# Side-chain choices in an antibody Fv against a Campylobacter beta-lactamase

The starting design was an antibody Fv modelled against a largely helical surface of a beta-lactamase from Campylobacter sputorum. Every structure and binding outcome here was computed, not measured. Numbering runs sequentially along each chain.

Target sequence: MLKKLFLFILFFCFSFGEELEEYISKCNNGDAKACLEAGVFYDSKEKDIIKRRELQKPLFQKGCDLGNGMSCLNLHSIYVFENKFIEALQYLKTGCENLNHPTSCQQLGLAYKMGDYGLNKDIKKAKFYYKKACKLGLQLSCNYAKEL

Starting Fv: VH: QVQLVQSGGEVKKPGASVKVSCKASGYTFTNDLISWVRQAPGQGLEWMGWILMGADLDNYEQKFQGRVTMTTDTSTGTAYMELRSLTSDDTAVYYCARGLRLPGKPDITAVMAVWGQGTTVTVSS VL: DIQLTQSPDSLAVSLGERATINCKSSQSIYDDYNKKNKLAWYQQKPGQPPKLLIYWASTRASGVPDRFSGSGSGTDFTLTISSLQAEDVAVYYCQQDYRMDITFGGGTKVDIK

In silico complex, binder last:
């Protein structure tokens, strides 16, 4: 009786995790988008927001390392939540400069406009990164560049 | 001068869905936290969730998980909240609100500094 | 879930007198990441969206009159209106955002006596 109940509980727990485990497996095999999707699963699946972020960080880190720009931006945002602005800026730059992620470039343009993350305000760099985001498809960044 | 302009009021039947839009104007910020809050007639404020503008990070209140979907469109600066499987208990004014952001530090908080005008959703048979 | 309990549910105060509203959280909302007590106060008048008054327990939002002040730490917080004006008749809500997980208090209705 007790051993059957224990096996039933283990089986029940694994059935929920099959979709997530598939994304993690694909992530470990070099699928950058699967890393992003695995990390995003925790938004609704882990109620403890501190534990959630600790589970998300390694997945977004791997997605970023594999070339997924949204993973870099998500990781940047987690570091902002944690008041870790040096790390946050590093991943924002990776997303924009190395991966040409449009939203990362728009955010970096804003960062130079406002002097965020310990940057000195630099309107010329702000305009440069807004123009880069514009060229990458963000129409709103085209307008921001013109307003500077 | 940041403004949040919401879509117009809606009347829905039970079992339907509603999608409310919230458009930001007058600012160039991304990485803003957008909260959704509702208020039933004669009741207090009820937080529904937040979504981070331009990122795939959100946090829904437990009671709405499975029924709510929050999305953003960074190309237009618009946030969306969709609530499915409506009942009469969902009759409320729905607000979007932007998190507080201080100059020089992109400190993301869920302090609701700027509010939309509200969208009245009425669910009646 | 962190619960916020406001007291009183309603109060009536004479013009020019002091109004005091309490908010108690079910656990500490001091956040080691930002070194802030994660509590905000809002004013809501009928037919209007809420308006931010105080954040981080004691920091007054831009444009909010000096008669509004916030105090407290950990679990016990207070909003004070030092000299009630006619335009201060409203419902007041506290709100916590500890670790980005949000709840509101039940509200306190303030009327003129």
């Amino acid at each position: 009786m007790l051993k059957k109940l224990f096996l039933f509980i283990l089986f029940f727990c694994f059935s929920f995790g099959e979709e997530l485990e598939e994304y993690i497996s694909k992530c470990n095999n070099g699928d950058a988008k699967a890393c992003l999707e695995a990390g995003v699963f925790y938004d609704s699946k882990e109620k403890d927001i501190i534990k959630r972020r600790e589970l998300q960080k390694p997945l977004f880190q791997k997605g970023c390392d594999l070339g997924n720009g949204m993973s870099c931006l998500n990781l940047h945002s987690i570091y902002v939540f944690e008041n870790k602005f040096i790390e946050a800026l590093q991943y924002l730059k990776t997303g924009c400069e190395n991966l040409n992620h449009p939203t990362s470039c728009q955010q970096l343009g804003l960062a130079y406009k406002m002097g965020d993350y310990g940057l000195n305000k630099d309107i010329k760099k702000a305009k440069f990164y807004y123009k880069k985001a514009c060229k990458l498809g963000l129409q709103l960044s085209c307008n921001y560049a013109k307003e500077l | 001068q940041v403004q949040l302009v919401q879509s117009g009021g809606e009347v829905k039947k039970p079992g339907a869905s509603v999608k409310v839009s919230c458009k930001a104007s007058g600012y160039t910020f991304t990485n803003d936290l957008i909260s959704w809050v509702r208020q039933a007639p004669g009741q207090g404020l009820e937080w529904m969730g937040w979504i981070l503008m331009g990122a795939d990070l959100d946090n829904y209140e437990q009671k709405f998980q499975g029924r709510v979907t929050m999305t953003t469109d960074t190309s237009t600066g618009t946030a969306y909240m969709e609530l499915r499987s409506l009942t009469s208990d969902d009759t409320a004014v729905y607000y979007c609100a932007r998190g507080l952001r201080l100059p020089g530090k992109p400190d993301i908080t869920a302090v609701m500094a700027v509010w939309g005008q509200g969208t009245t959703v009425t669910v009646s048979s | 879930d962190i619960q916020l309990t406001q007291s009183p549910d309603s109060l009536a105060v004479s013009l020019g007198e002091r109004a005091t509203i309490n908010c108690k959280s079910s656990q500490s909302i001091y956040d080691d990441y930002n070194k802030k007590n994660k509590l905000a106060w809002y004013q809501q008048k009928p037919g209007q969206p809420p308006k931010l008054l105080i954040y981080w327990a004691s920091t007054r939002a831009s444009g909010v009159p000096d008669r509004f002040s916030g105090s407290g730490s950990g679990t016990d917080f207070t909003l004070t209106i030092s000299s009630l004006q006619a335009e201060d008749v409203a419902v007041y809500y506290c709100q916590q955002d500890y670790r980005m997980d949000i709840t509101f208090g039940g509200g306190t209705k303030v009327d003129i006596k």

The heavy chain made most of the contacts. CDR-H1 lay along target Q107, L110 and Y144, CDR-H2 reached target R52, F60 and M70, and CDR-H3 covered target V80, F85 and Y117. Heavy W50, L52 and I108 joined light M100 around target F81.

## Candidate 1: light D101R

Light D101, in CDR-L3, had no lasting contact with the target. With D101R, binding would probably be badly compromised. The arginine grazed target K47, and heavy N31 gained a hydrogen bond to target Y117. Putting a positive charge near a lysine may have been costly.

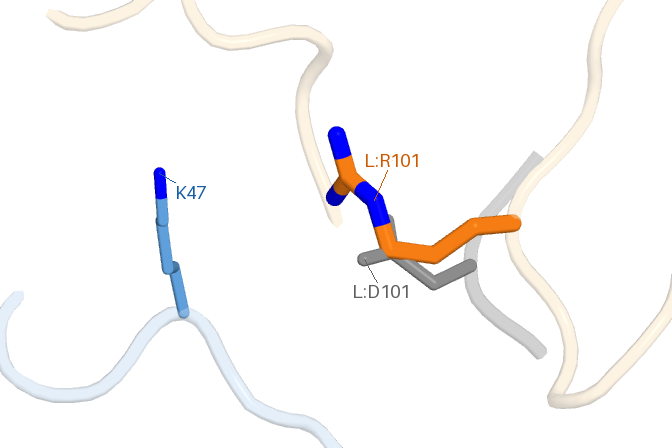
Light D101R near target K47, with the old side chain gray, the new one orange and target residues blue. Dashes in these pictures mark polar contacts in a single prediction; the text goes by what most predictions agree on, which may be fewer bonds.

## Candidate 2: heavy T28V/D56F

Heavy T28 rested against target Y144, while heavy D56 touched target V40 and M70 and hydrogen-bonded through its backbone to target N74. The predicted grip neither tightened nor loosened. V28 made a backbone hydrogen bond to target Y144, and F56 kept the aspartate's contacts while adding target L36. That greasy patch apparently had room for a ring.

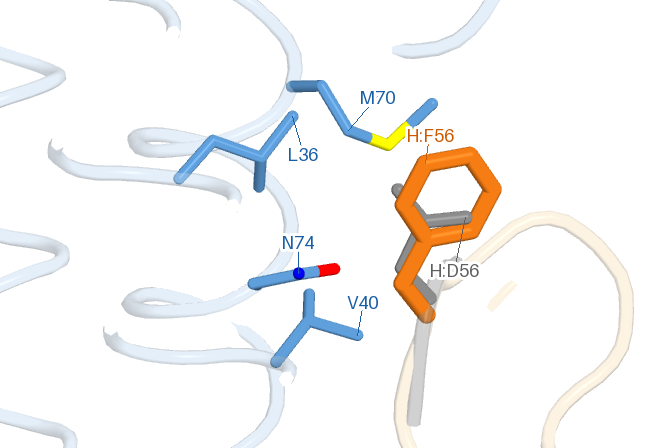
Heavy D56F with target L36, V40, M70 and N74.

## Candidate 3: heavy N31Q/R101A

Heavy N31 hydrogen-bonded to target S77, and heavy R101 formed a salt bridge with target D116. When both were replaced, the predicted complex was far weaker. The Fv could not be placed reliably, so its new contacts were unknown. Either the longer amide or the missing charge could have been responsible.

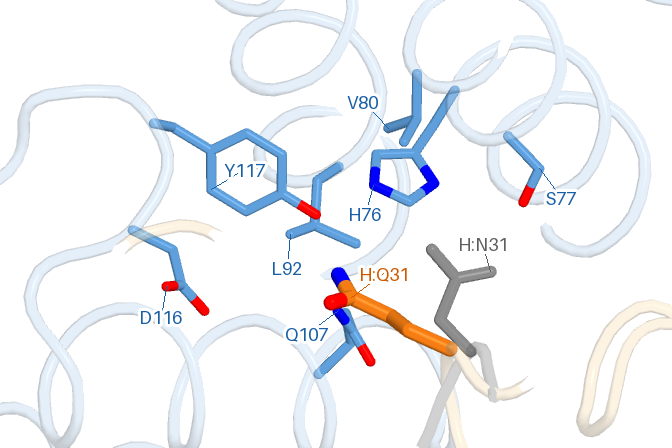
Heavy N31Q, laid onto the earlier design's pose, with target residues including S77, V80 and Y117.

## Candidate 4: heavy L52F

Heavy L52, in CDR-H2, sat against target F81. Versus the working design, L52F was predicted to bind worse. The ring met target S77 instead, and heavy I108 also lost target F81, although heavy T28 and T30 picked up target L110. The extra bulk probably disturbed the hydrophobic cluster.

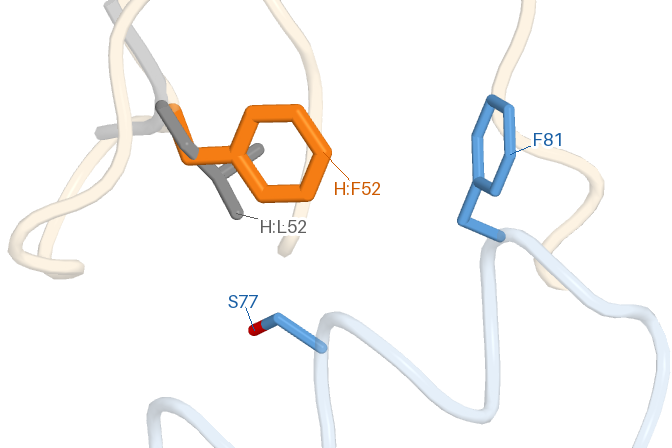
Heavy L52F with target S77 and F81.

## Candidate 5: heavy D56E/L57V

Heavy D56 touched target V40, M70 and N74, and heavy L57 reached target F60. This pair would probably compromise binding severely. E56 lost target V40, while V57 left target F60 for N74. Valine may have been too short, though the glutamate could also have contributed.

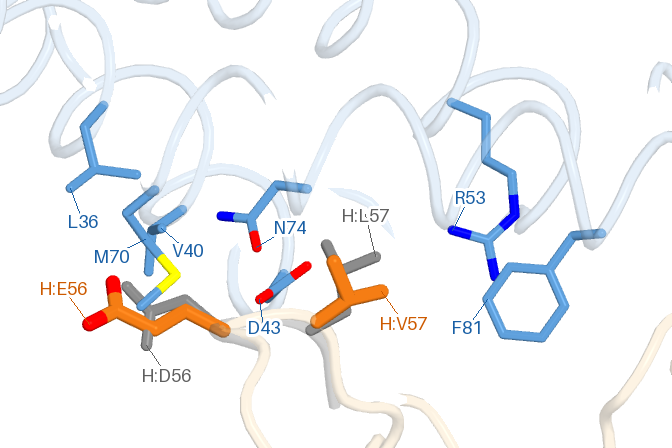
Heavy D56E/L57V with target residues including V40, M70 and N74.

## Candidate 6: heavy K105R, light Y33H

Heavy K105 leaned on target F85, and light Y33 on target I50 and E82. The modelled grip was essentially unchanged. R105 kept target F85, as might be expected of another long basic side chain. H33 gave up the tyrosine's packing and made a backbone hydrogen bond to target N83, suggesting that the packing mattered little.

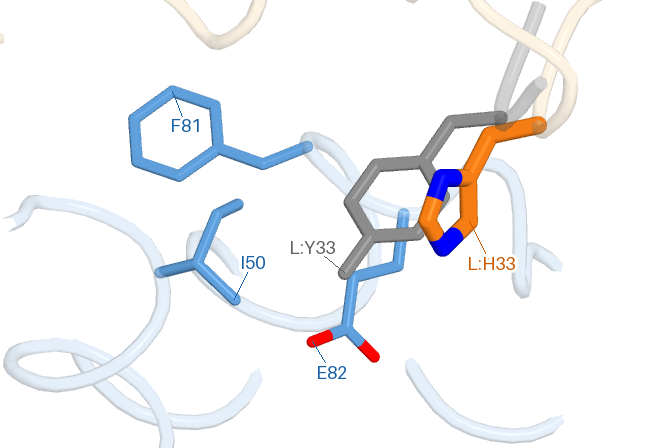
Light Y33H with target I50, F81 and E82.

## Candidate 7: heavy D107E

Heavy D107, in CDR-H3, only brushed target N83. When D107E was introduced, the predicted complex was tighter, and this became the working design. The glutamate lightly touched target V80, N83 and F85. Its extra methylene may have improved the fit while preserving the charge, but such faint contacts explained little.

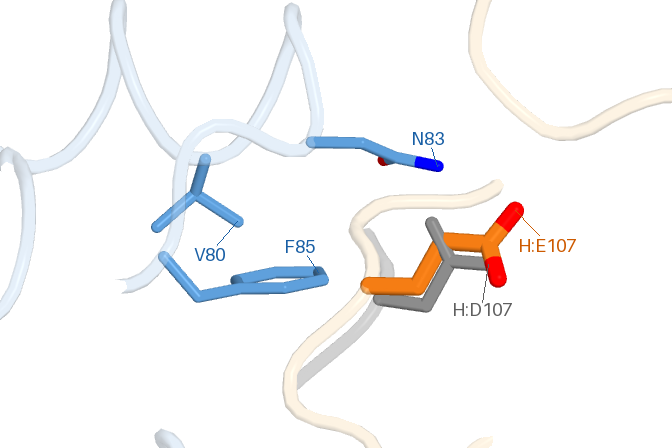
Heavy D107E with target V80, N83 and F85.

## Candidate 8: light D101R

Light D101, still without a stable target partner, was changed to arginine on the new background. Versus the working design, predicted binding was far worse. The arginine found no partner either, while heavy L57 lost target F60 and heavy W50 gained target I49. With the same result on both backgrounds, an indirect effect on charge balance or loop shape seemed likely.

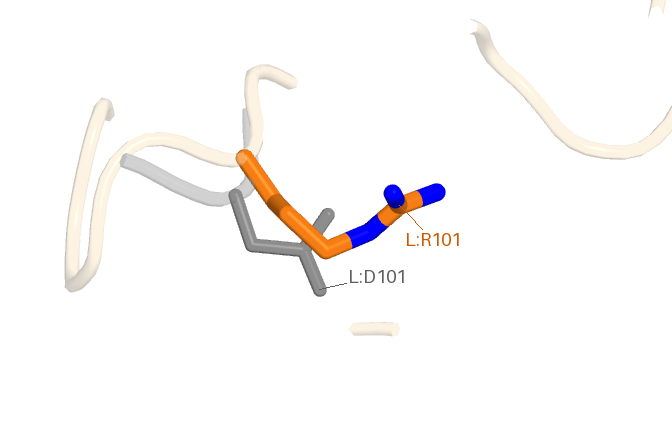
Light D101R, with no target residue close enough to draw.

## Candidate 9: heavy R101F/G104K

Both residues engaged target D116, heavy R101 by a salt bridge and heavy G104 by a backbone hydrogen bond. Replacing them would probably do great harm to binding. Neither new residue held onto the target. Glycine permits backbone angles that lysine disfavors, so CDR-H3 may have changed shape, but the substitutions were not tested separately.

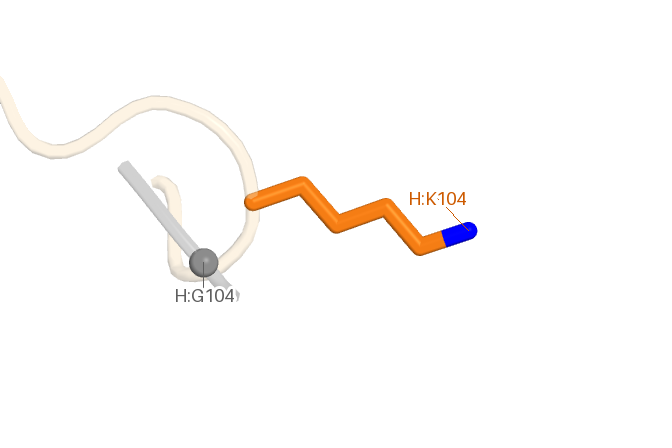
Heavy G104K, with the old binder laid onto the new pose and no target residue close enough to draw.

## Candidate 10: heavy F29Y, light D32S

Heavy F29 lay against target L110, whereas light D32 had no regular contact. The predicted grip tightened, and both substitutions were carried forward. Y29 kept target L110, added Q107 and hydrogen-bonded to D116, while light S32 stayed clear of the target. Heavy G26 also gained a backbone hydrogen bond to target Y144. The hydroxyl at heavy 29 plausibly suited its polar neighbors, though removing the light-chain charge may have helped too.

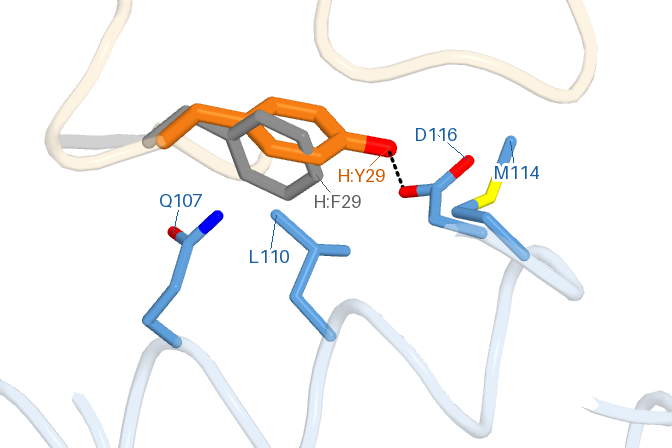
Heavy F29Y with target Q107, L110, M114 and D116.

## Candidate 11: heavy Y29S, light M100F

Heavy Y29 contacted target Q107, L110 and D116, and light M100 touched target F81. With these substitutions, the modelled complex was tighter, and it became the working design. Heavy S29 and T30 both hydrogen-bonded to target Q107, and light F100 met target F81. A closer-seated CDR-H1, ring-to-ring packing, or both could account for the gain. It came despite heavy R101 losing its salt bridge to target D116.

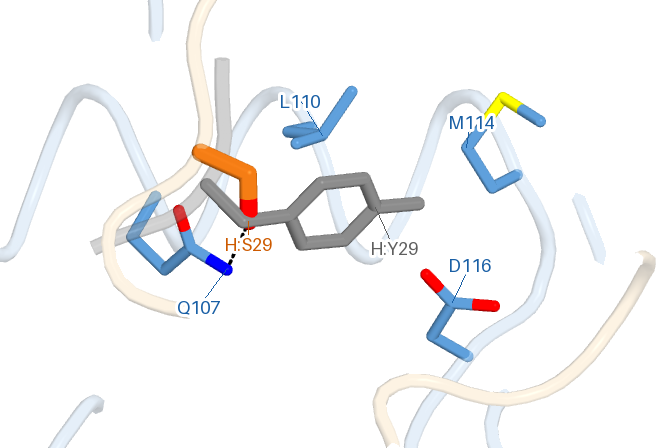
Heavy Y29S with target Q107, L110, M114 and D116.

## Candidate 12: heavy D58N

Heavy D58 made backbone hydrogen bonds to target D43 and R52, with its charge close to that of D43. Versus the working design, D58N was expected to bind equally well. The asparagine kept the bond to target R52 and rested against D43 without hydrogen-bonding to it. Any relief from repulsion may have been offset by that lost bond.

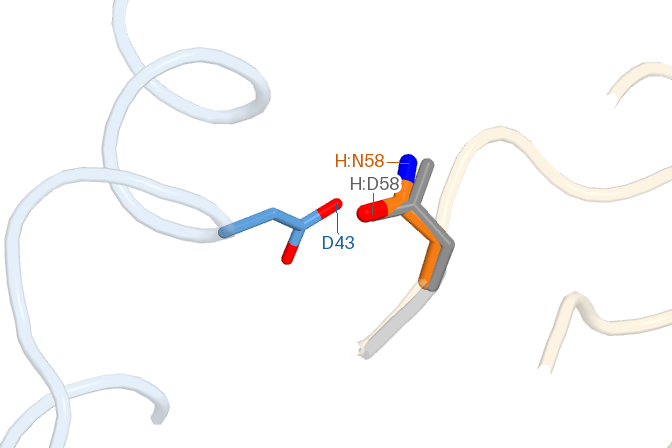
Heavy D58N beside target D43.

## Candidate 13: heavy Y27F/E107Y

Heavy Y27 lay against target L110 and Y144, and heavy E107 skimmed target N83 and F85. This pair would probably leave binding untouched. F27 kept target Y144 and traded L110 for K113, Y130, E147 and L148, while Y107 pressed more fully against target N83 and F85. The broader contact either added little or masked opposing effects.

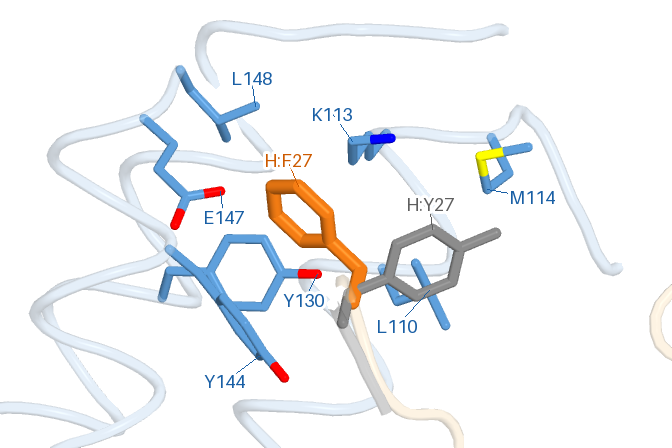
Heavy Y27F with target residues including L110, K113, Y130 and Y144.

## Candidate 14: heavy T30S

Heavy T30 touched target L73 and hydrogen-bonded to target Q107 through both backbone and side chain. The computed grip held about steady. Serine retained the backbone bond and packing with target Q107 but lost the rest, suggesting that threonine's additional contacts were dispensable.

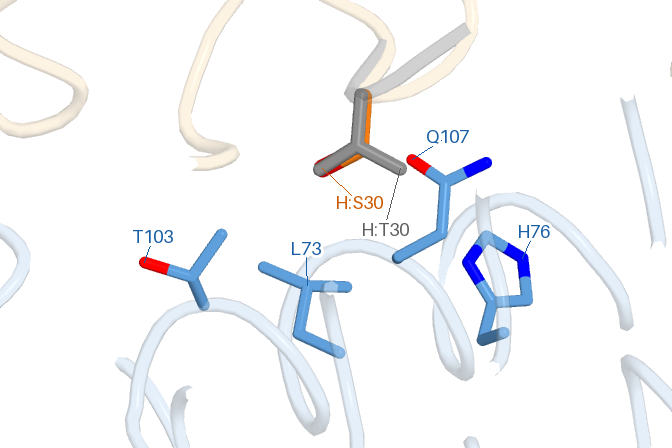
Heavy T30S with target L73, H76, T103 and Q107.

## Candidate 15: heavy N31S

Heavy N31 hydrogen-bonded to target Y117 in the working design. When N31S was introduced, predicted binding was no different. The serine merely brushed target V80, while heavy L57 gained target F81. The hydrogen bond was apparently expendable, at least with a smaller replacement.

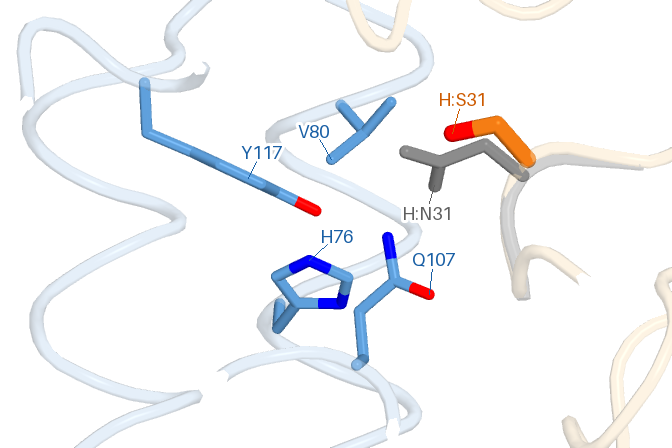
Heavy N31S with target H76, V80, Q107 and Y117.

## Candidate 16: heavy A55S, light Y33R

Heavy A55 lightly touched target L73, N74 and S77, and light Y33 hydrogen-bonded to the backbone of target E82. Versus the working design, this pair was predicted to bind about equally well. S55 stayed near target N74 and S77, while R33 lost the hydrogen bond and grazed target I50. Light N34 also lost its bond to target N83, so this polar edge seemed forgiving.

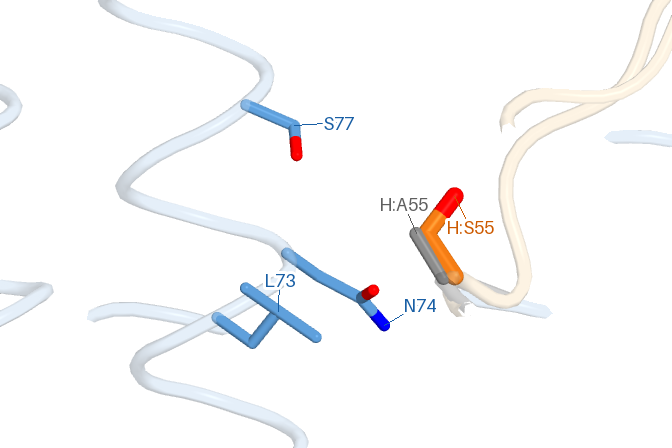
Heavy A55S with target L73, N74 and S77.

## What the predictions favored

The best design was candidate 11, carrying heavy F29S/D107E and light D32S/M100F. It had a confidently modelled interface and was predicted to bind far better than the start.

Final Fv: VH: QVQLVQSGGEVKKPGASVKVSCKASGYTSTNDLISWVRQAPGQGLEWMGWILMGADLDNYEQKFQGRVTMTTDTSTGTAYMELRSLTSDDTAVYYCARGLRLPGKPEITAVMAVWGQGTTVTVSS VL: DIQLTQSPDSLAVSLGERATINCKSSQSIYDSYNKKNKLAWYQQKPGQPPKLLIYWASTRASGVPDRFSGSGSGTDFTLTISSLQAEDVAVYYCQQDYRFDITFGGGTKVDIK

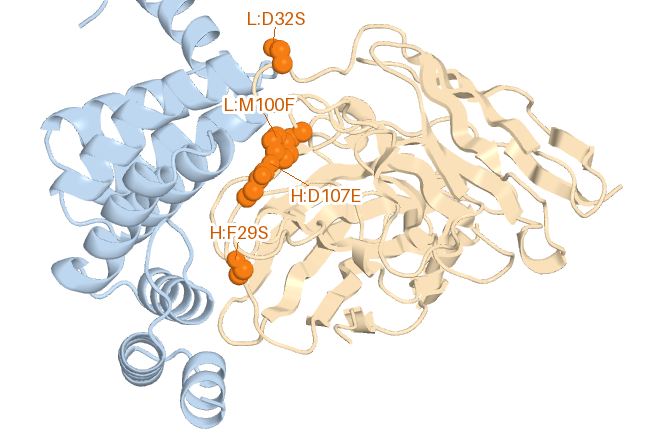
The final complex, with the target pale blue, the binder pale orange and side chains that differ from the start as orange spheres.

The predictions favored a hydrophobic enclosure for target F81, built from heavy W50, L52 and I108 and light F100, with heavy L57 reaching target F60 and heavy P106 covering target F85 and Y117. Small hydroxyl side chains at heavy 29 and 30 suited target Q107, while heavy 27 supplied a ring beside target Y144. Glutamate beat aspartate at heavy 107, the only gain traceable to a single substitution. Heavy 30, 31 and 58 each tolerated a conservative polar replacement.

The models argued against a ring at heavy 52 and arginine at light 101, despite the latter's minimal contact. They also disfavored heavy D56E/L57V, N31Q/R101A and R101F/G104K as pairs. Keeping heavy L57, R101 and G104 was therefore the cautious choice, although none was tested alone.